Study questions: a nanobody against an HxlR-family regulator

Target, a bacterial transcriptional regulator of the HxlR family: MENKDILGDCSNGAICHMAYTMNRIAGKWKLVILWHIYDKEVIRYGELKRNIGKITHKMLSNQLKELVSDGIIHKEIYHQVPPKVEYSLTEYGKTLAPIMDMLYEWGKKNRKD
Starting binder, a nanobody: QVQLQESGGGLVQPGGSLRLSCAASGSLSSVNRMGWYRQTPGNQRELVATIAIRGSTRYADSLKGRFTISRENAENTVYLQMNSLKPEDTAIYYCKYSQYYVGEAEVDYWGQGTQVTVSS

The predicted pose of the binder on its target:
Amino acid sequence: MENKDILGDCSNGAICHMAYTMNRIAGKWKLVILWHIYDKEVIRYGELKRNIGKITHKMLSNQLKELVSDGIIHKEIYHQVPPKVEYSLTEYGKTLAPIMDMLYEWGKKNRKD
Amino acid sequence: QVQLQESGGGLVQPGGSLRLSCAASGSLSSVNRMGWYRQTPGNQRELVATIAIRGSTRYADSLKGRFTISRENAENTVYLQMNSLKPEDTAIYYCKYSQYYVGEAEVDYWGQGTQVTVSS
């Protein structure tokens, strides 16, 4: 649906592949969120919010919901006092790990302080 | 194929220290995570610590503060510094190496284990 509707005939594999990728991980926040989850293996909501800093609670919650819906991250809720919510990559999400590492490395080599 | 060789285990008195090492060799990926797990007879392997290629660490909650994981990427070697050892730390310690490839499932490798015994 989304690939064909946006790009017309998806017989052009390169454009369909990029559209698929962008629909899952594009935007201001998703790759930053995924990198933190990948880096920590398992991370609590509060730590994630603090690590990203300027993201609003509403934006972070919405982005996480989309990533869960796309099957990229797993949300685990521990019913204790106080409640604990943890995020980790799914097996599908882990297939993005080399891509996130390359993005990190590019940033490391190109960022000037 | 990845091979892992653990070393550094042994017998130590309560309160003592040991340093484990694990060297990875073979067809290594540039994106990986290394870690230590331990196992007592009749129980499942349990997490001790992991370390990502970029240095981020994770520890089992019960072991935080006594154990420190580190790695030397040039040598593909991970270390576990174990301080203030207790009899409860007696176990076989296993090195784990997890490889990641674009679009493929994570591949995990395990070492043969090294015995750590804490007793007077």

Residues are numbered sequentially along each chain, not by an antibody scheme. The HxlR family consists of DNA-binding proteins that control transcription.

The target site is mostly helical and strongly charged. Target residues Y38, D39, D101, Y104, E105 and K108 lie in helices, with E41 and V42 in a loop beside them. K94, T95, A97, P98 and I99 form a neighbouring helical patch that is partly greasy. In the starting model, binder residues R33 (CDR1), T50 and R58 (both CDR2) meet target E41. Binder R54 (CDR2) forms salt bridges with target D101 and E105, and binder S56 (CDR2) bonds to target D39. Binder V31 (CDR1), Y100 and V102 (both CDR3) cover the greasy patch, while binder E106 (CDR3) pairs with target K94.

The structures are models, and whether each change helps or hurts binding is likewise a computed forecast that no experiment has checked. Each mutant is compared with the reference, the best design so far, which at first is the starting binder.

1. In CDR2 of the binder, the mutation T50R replaces a small polar side chain with a long, positively charged one. How does the mutant compare with the reference?
Prediction: T50R is expected to hurt badly, so the reference stays as it is. In the reference, T50 hydrogen-bonds to target E41 and rests against it. The mutant has no reliably modelled position, so its new contacts cannot be read. Opposite charge alone would seem to suit E41; the likelier problem is the size of R.

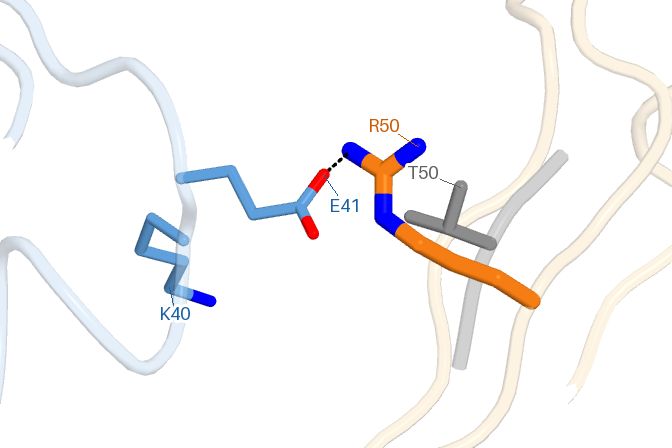
Close-up of T50R, with the old side chain in gray, the new one in orange, and target residues K40 and E41 in blue. Only one of the repeated predictions is pictured each time, with dashes for its possible hydrogen bonds; only those that persist from model to model count as bonds in the text.

2. In CDR3, the mutation Y101N exchanges a large aromatic residue for a small polar one. What happens to computed binding?
Prediction: It hardly moves, and the reference is kept. Y101 makes only marginal contact with target T95 and P98, and N101 does the same. A side chain that contributes so little at the interface probably has little to lose.

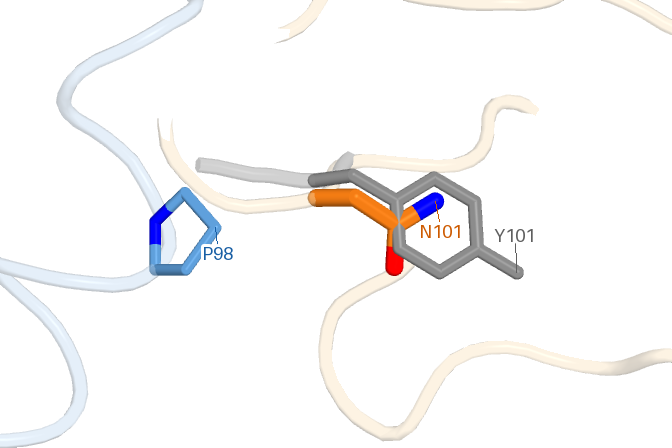
Close-up of Y101N beside target residue P98.

3. The mutation R54F, in CDR2, trades a positive charge for an aromatic ring. Is the mutant better or worse?
Prediction: It is inferior by the score, and by a wide margin; the reference does not change. R54 forms salt bridges with target D101 and E105 and packs against target Y104, although it also sits near the like-charged K108. No dependable pose emerges for F54. The ring could still pack, but it cannot pair with the two acids, which probably matters here.

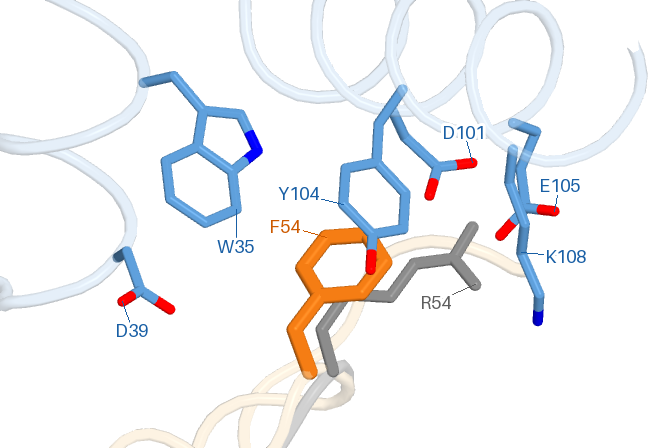
Close-up of R54F with target residues W35, D39, D101, Y104, E105 and K108.

4. Also in CDR2, the mutation S56G removes a small polar side chain altogether. Does this help or hurt?
Prediction: S56G is expected to help, and it is carried into the reference. S56 uses its side chain to hydrogen-bond to target D39; G56 bonds to the same residue through its backbone. Elsewhere, binder A52 now packs against target D39, and binder R54 against target W35. Perhaps the smaller residue allows a closer fit here.

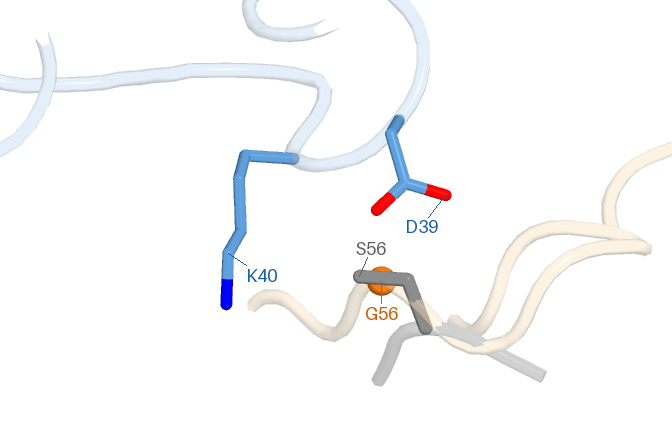
Close-up of S56G with target residues D39 and K40.

5. In CDR1, the mutation R33L puts a greasy side chain where a positive one was. How does the mutant fare?
Prediction: Computed binding goes down sharply, and the mutation is dropped. In the reference, the R33 side chain hydrogen-bonds to the backbone of target Y38 and D39 and forms a salt bridge with target E41. The L33 mutant has no trustworthy pose. Leucine can make neither kind of contact, a plausible reason for the loss.

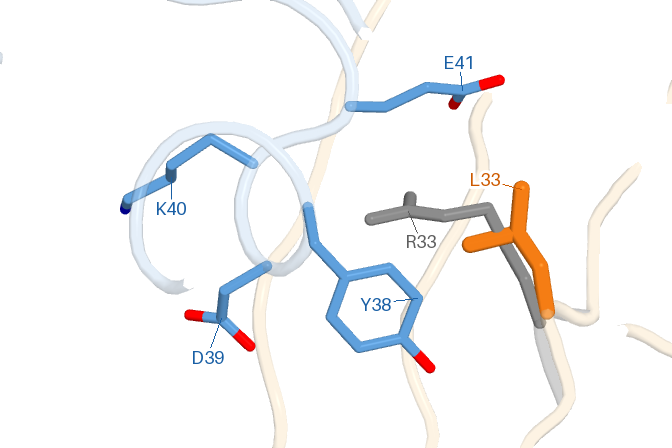
Close-up of R33L, with the variant laid onto the earlier design's pose, and target residues Y38, D39, K40 and E41.

6. The mutation V31W, in CDR1, swaps a compact greasy residue for the bulkiest aromatic one. What is the effect?
Prediction: The mutant is predicted to bind far more weakly, so V31 remains in the reference. V31 packs against target A97, P98 and D101. W31 keeps P98 and D101 and reaches target M102, but gives up A97. Binder R54 also loses its salt bridge with target D101, and binder Y100 its packing on target K94. The extra bulk probably disturbs these neighbours.

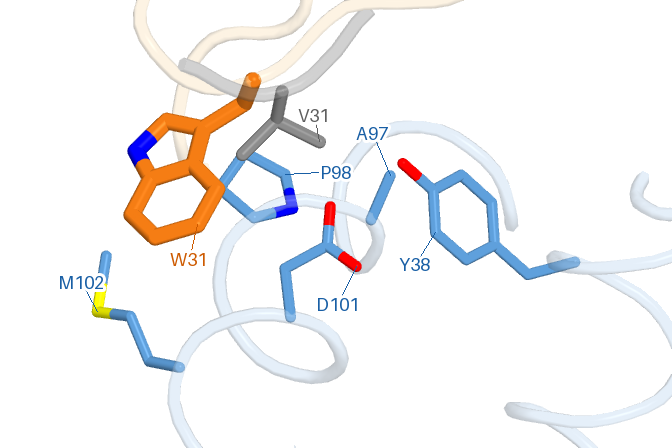
Close-up of V31W with target residues Y38, A97, P98, D101 and M102.

7. Back at CDR1 position 33, the mutation R33Y brings in an aromatic residue with a polar hydroxyl. Can it stand in for arginine?
Prediction: Apparently not: the mutant is inferior by a large margin, and the reference is unchanged. What is at stake is the same set of contacts, namely hydrogen bonds to the backbone of target Y38 and D39 and the salt bridge with target E41. Y33 is not placed with confidence. Tyrosine can hydrogen-bond but carries no positive charge to offer E41, which may be what it lacks.

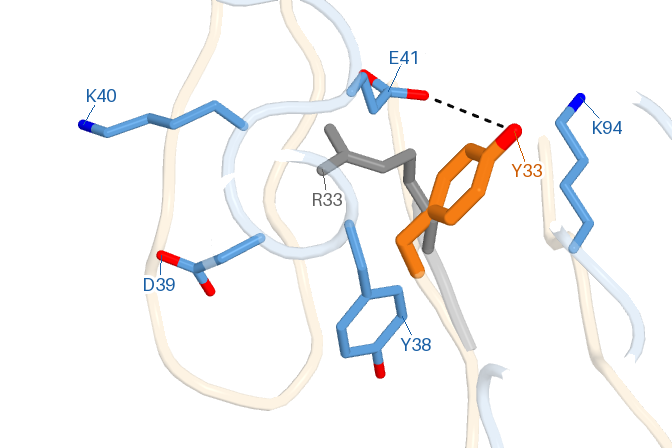
Close-up of R33Y with target residues Y38, D39, K40, E41 and K94.

8. In CDR3, the mutation Y100R replaces an aromatic side chain with a positively charged one. Which way does the score go?
Prediction: Computed binding goes down, and Y100 is retained. Y100 packs against target Y38, K94, A97 and P98. R100 gains a salt bridge with target E91 and packs on K94, T95 and P98, while binder S30 picks up a hydrogen bond to target D101. Against that, binder V102 loses its packing on target I99, and binder E106 its salt bridge with target K94. A second positive charge beside K94 is a likely cost.

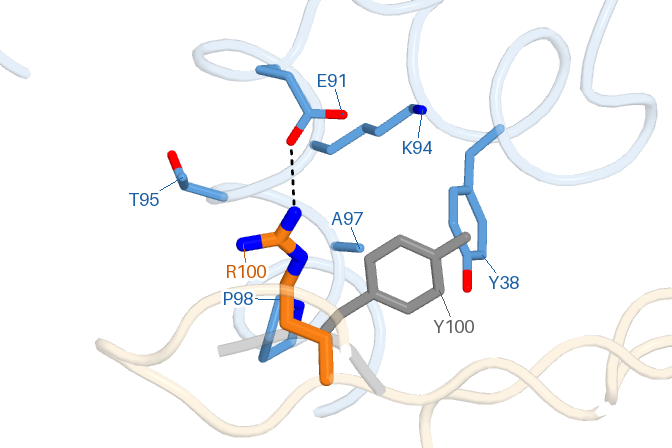
Close-up of Y100R with target residues Y38, E91, K94, T95, A97 and P98.

9. At the same CDR3 position, the mutation Y100F removes only the hydroxyl group. Does the hydroxyl matter?
Prediction: Seemingly very little, as the mutant scores level with the reference, which stays in place. F100 packs against the same target residues as Y100: Y38, K94, A97 and P98. The ring surface, not the polar group, appears to do the work.

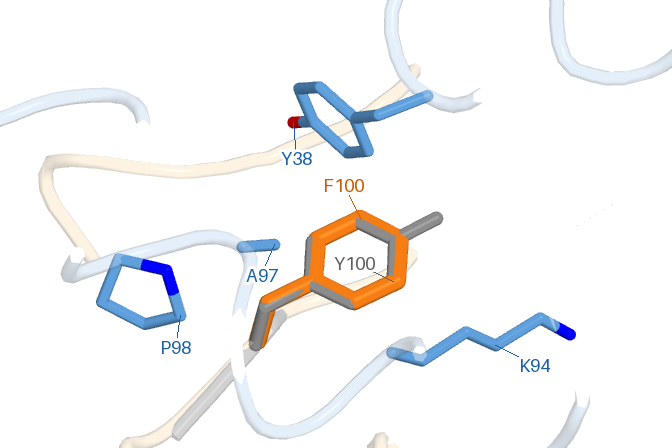
Close-up of Y100F with target residues Y38, K94, A97 and P98.

10. In CDR2, the mutation G56E gives the bare glycine a long, negatively charged side chain. What is the outcome?
Prediction: G56E is expected to hurt severely, and G56 stays. The G56 backbone hydrogen-bonds to target D39. With E56, the model finds no pose it can stand behind. A negative charge placed near the acidic D39 would probably be repelled, and the added size may not help either.

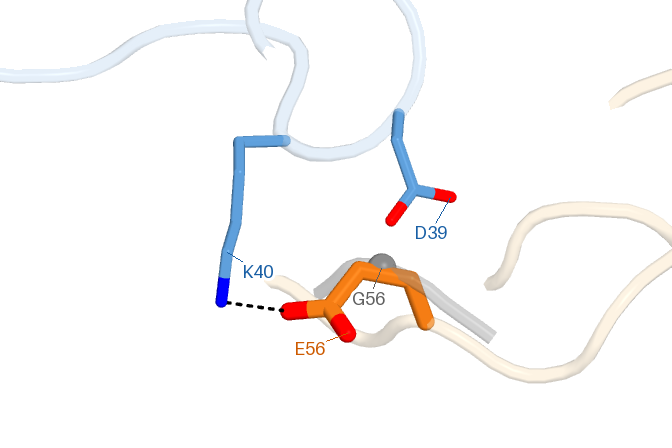
Close-up of G56E with target residues D39 and K40.

11. The mutation Y100I, in CDR3, keeps the side chain greasy but takes away the aromatic ring. Does the mutant hold up?
Prediction: Yes, it comes out about even, though not ahead, so Y100 is kept. I100 packs only on target K94 and P98, losing Y38 and A97, and binder V102 no longer packs on target I99. Despite this thinner contact the score barely shifts, which suggests that a greasy side chain can suffice here.

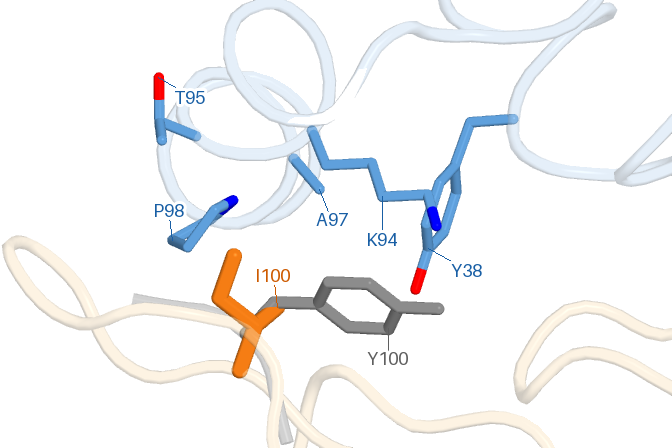
Close-up of Y100I with target residues Y38, K94, T95, A97 and P98.

12. Further along CDR3, the mutation A105P exchanges a small residue for a ring-shaped one that restricts the backbone. Is the mutant better or worse?
Prediction: It is superior by the score, and A105P joins S56G in the reference. Neither A105 nor P105 holds a steady contact with the target, so the contacts do not explain the gain. A stiffer loop is one possibility, but nothing here tests it.

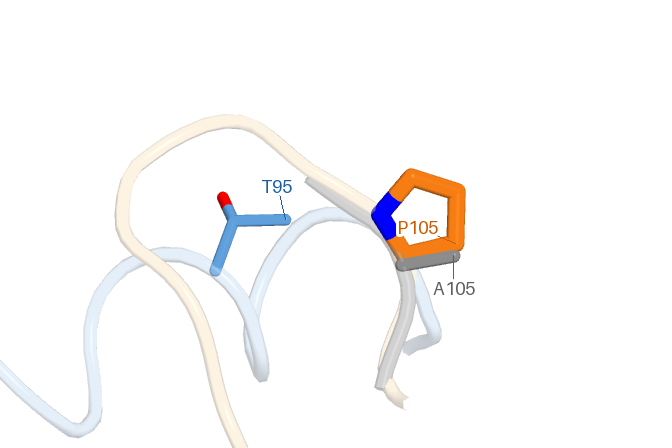
Close-up of A105P near target residue T95.

13. In CDR2, the mutation R54L replaces the positive side chain with a greasy, uncharged one. How does the mutant compare?
Prediction: It is predicted to bind much more weakly, and R54 is kept. R54 now packs on target W35 and Y104 and forms salt bridges with target D101 and E105, with K108 close by. L54 yields no pose worth trusting. Leucine cannot pair with the acids, which fits the drop.

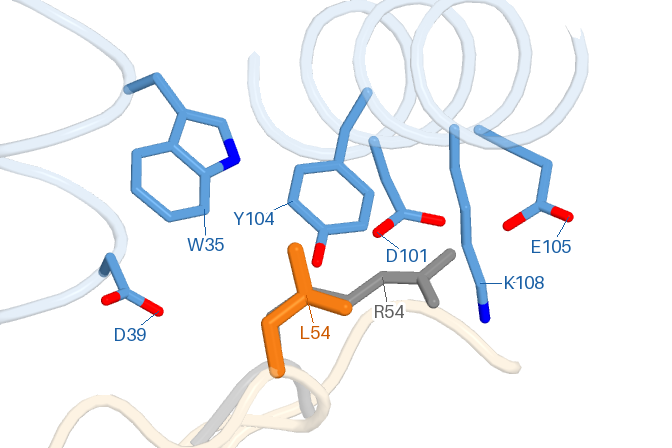
Close-up of R54L, with the variant laid onto the earlier design's pose, and target residues W35, D39, D101, Y104, E105 and K108.

14. At that same CDR2 position, the mutation R54Y offers a ring plus a hydroxyl. Does this make up for the missing charge?
Prediction: Nearly, it seems: there is no clear change in computed binding, and the reference keeps R54. Y54 packs on target W35, Y38 and Y104 and hydrogen-bonds to target D101, while the backbone of binder N32 gains a hydrogen bond to target Y38. A side chain that both packs and makes a polar contact with D101 may offset the lost salt bridges.

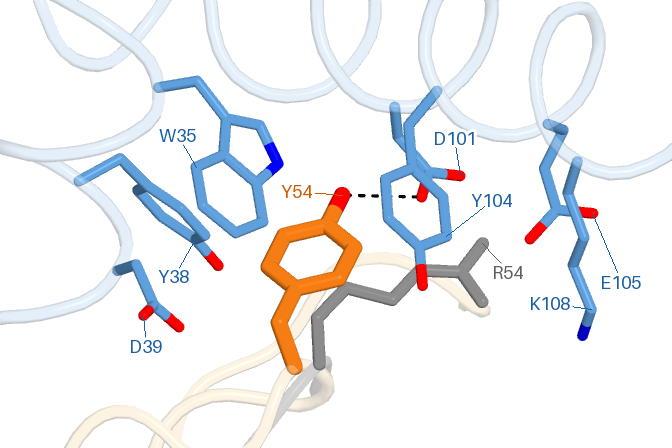
Close-up of R54Y with target residues W35, Y38, D39, D101, Y104, E105 and K108.

15. Next door in CDR2, the mutation I53N turns a greasy side chain into a polar one. What does the score say?
Prediction: I53N is expected to help, and it enters the reference alongside S56G and A105P. I53 only grazes target Y38 and D101, whereas N53 hydrogen-bonds to both. The backbone of binder N32 also gains a hydrogen bond to target Y38. A polar side chain probably suits these polar neighbours better.

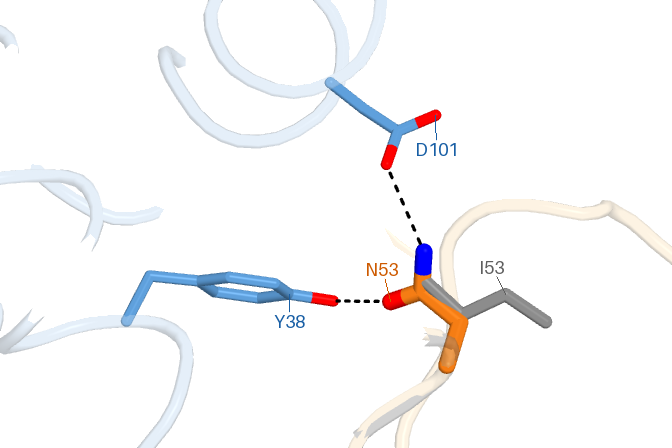
Close-up of I53N with target residues Y38 and D101.

16. The mutation G56S returns the starting residue to CDR2 position 56, now within the updated reference. Does it matter?
Prediction: A great deal, since the mutant is far inferior by the score and G56 stays. S56 actually makes more contact with target D39, through both backbone and side chain, and binder G103 gains a backbone bond with target T95. However, binder R33 loses its salt bridge with target E41, binder A52 its packing on D39, and binder N32 its bond to target Y38. Those losses may outweigh the local gain.

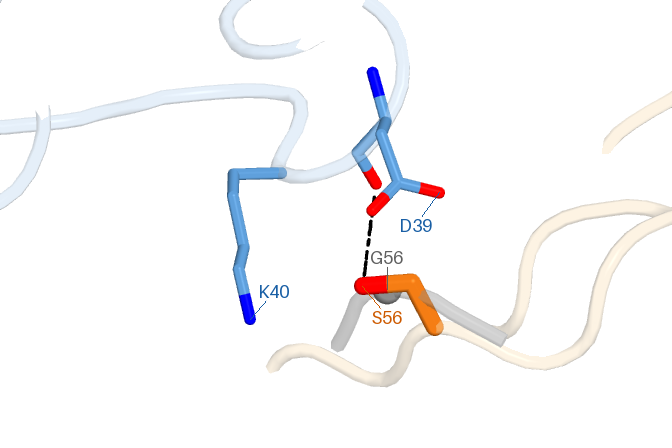
Close-up of G56S with target residues D39 and K40.

17. One position earlier in CDR2, the mutation G55N adds a polar side chain to another glycine. Is there an effect?
Prediction: None to speak of, and the reference is unaltered. Both G55 and N55 lie at the fringe of target D39. The salt bridge between binder R33 and target E41 disappears from the model, yet the score does not register it, and the contacts do not say why.

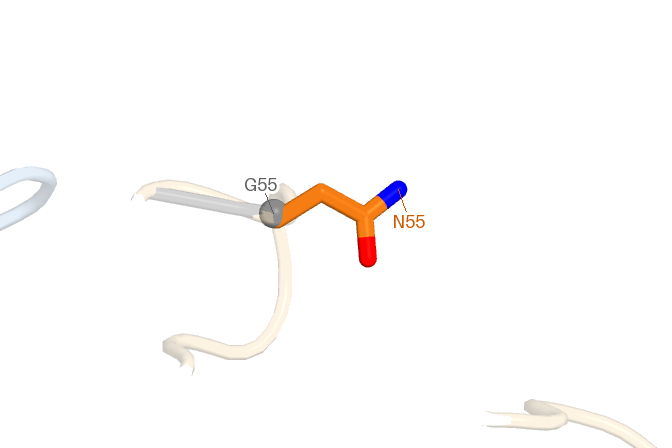
Close-up of G55N, where no target residue is close enough to be drawn.

18. The mutation R54L is tried in CDR2 once more, this time with N53 beside it. Does the new setting change the answer?
Prediction: The mutant is still predicted to bind more weakly, though this time the loss is plain rather than large, and R54 remains. L54 is now placed with confidence and keeps the packing on target W35 and Y104, but the salt bridges with target D101 and E105 are gone. Packing alone does not seem to replace the charge.

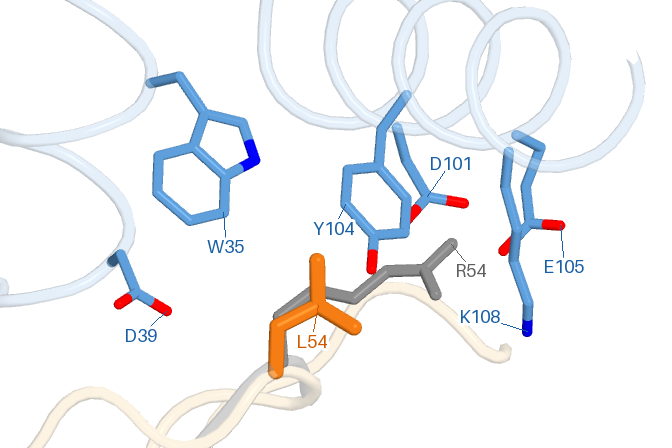
Close-up of R54L with target residues W35, D39, D101, Y104, E105 and K108.

The overall best is therefore the starting binder with S56G, A105P and I53N, and it is predicted to bind far more tightly than the start.

Final design: QVQLQESGGGLVQPGGSLRLSCAASGSLSSVNRMGWYRQTPGNQRELVATIANRGGTRYADSLKGRFTISRENAENTVYLQMNSLKPEDTAIYYCKYSQYYVGEPEVDYWGQGTQVTVSS

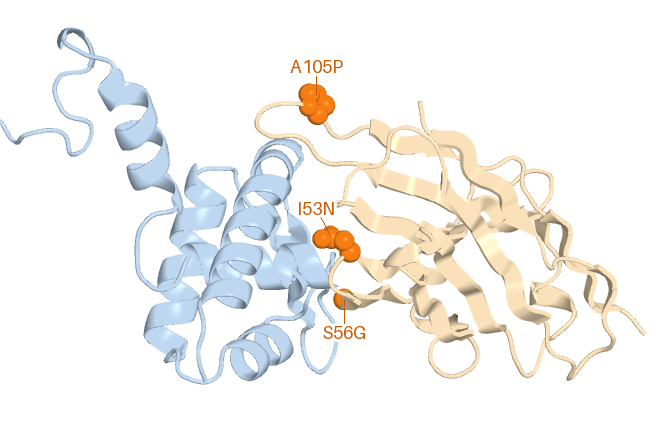
The whole final complex, with the target in pale blue, the binder in pale orange, and the side chains that differ from the start as orange spheres.

What this target wants from a binder

The predictions favor a positive side chain at binder position 33, facing target E41 and the backbone of Y38 and D39; neither L nor Y replaces R there. The modelled salt bridge may not be the whole story, since G55N loses it at no computed cost. At position 54, facing target D101 and E105, R serves well and Y roughly matches it, while F and L fall short. The side chain there should therefore offer charge or a polar contact, not grease alone.

Next to target D39, position 56 favors glycine: S is worse in both settings tried, and E is worse too. Position 53 favors the polar N over I, near target Y38 and D101. Over the patch formed by target K94, A97 and P98, position 100 accepts Y, F or I but not the positive R. Compact residues are the safer choice at 31 and 50, though only W and R, respectively, were tried as replacements.

Positions 55 and 101 tolerate N and seem to matter little. P105 is favored for reasons the contacts do not show. Binder R58, V102 and E106 also touch the target in the final model, but no mutation tests them. In short, the predictions advise against bulk at 31, 50 and 56, negative charge near D39, added positive charge near K94, and the loss of polar contact with the acids at 33 and 54.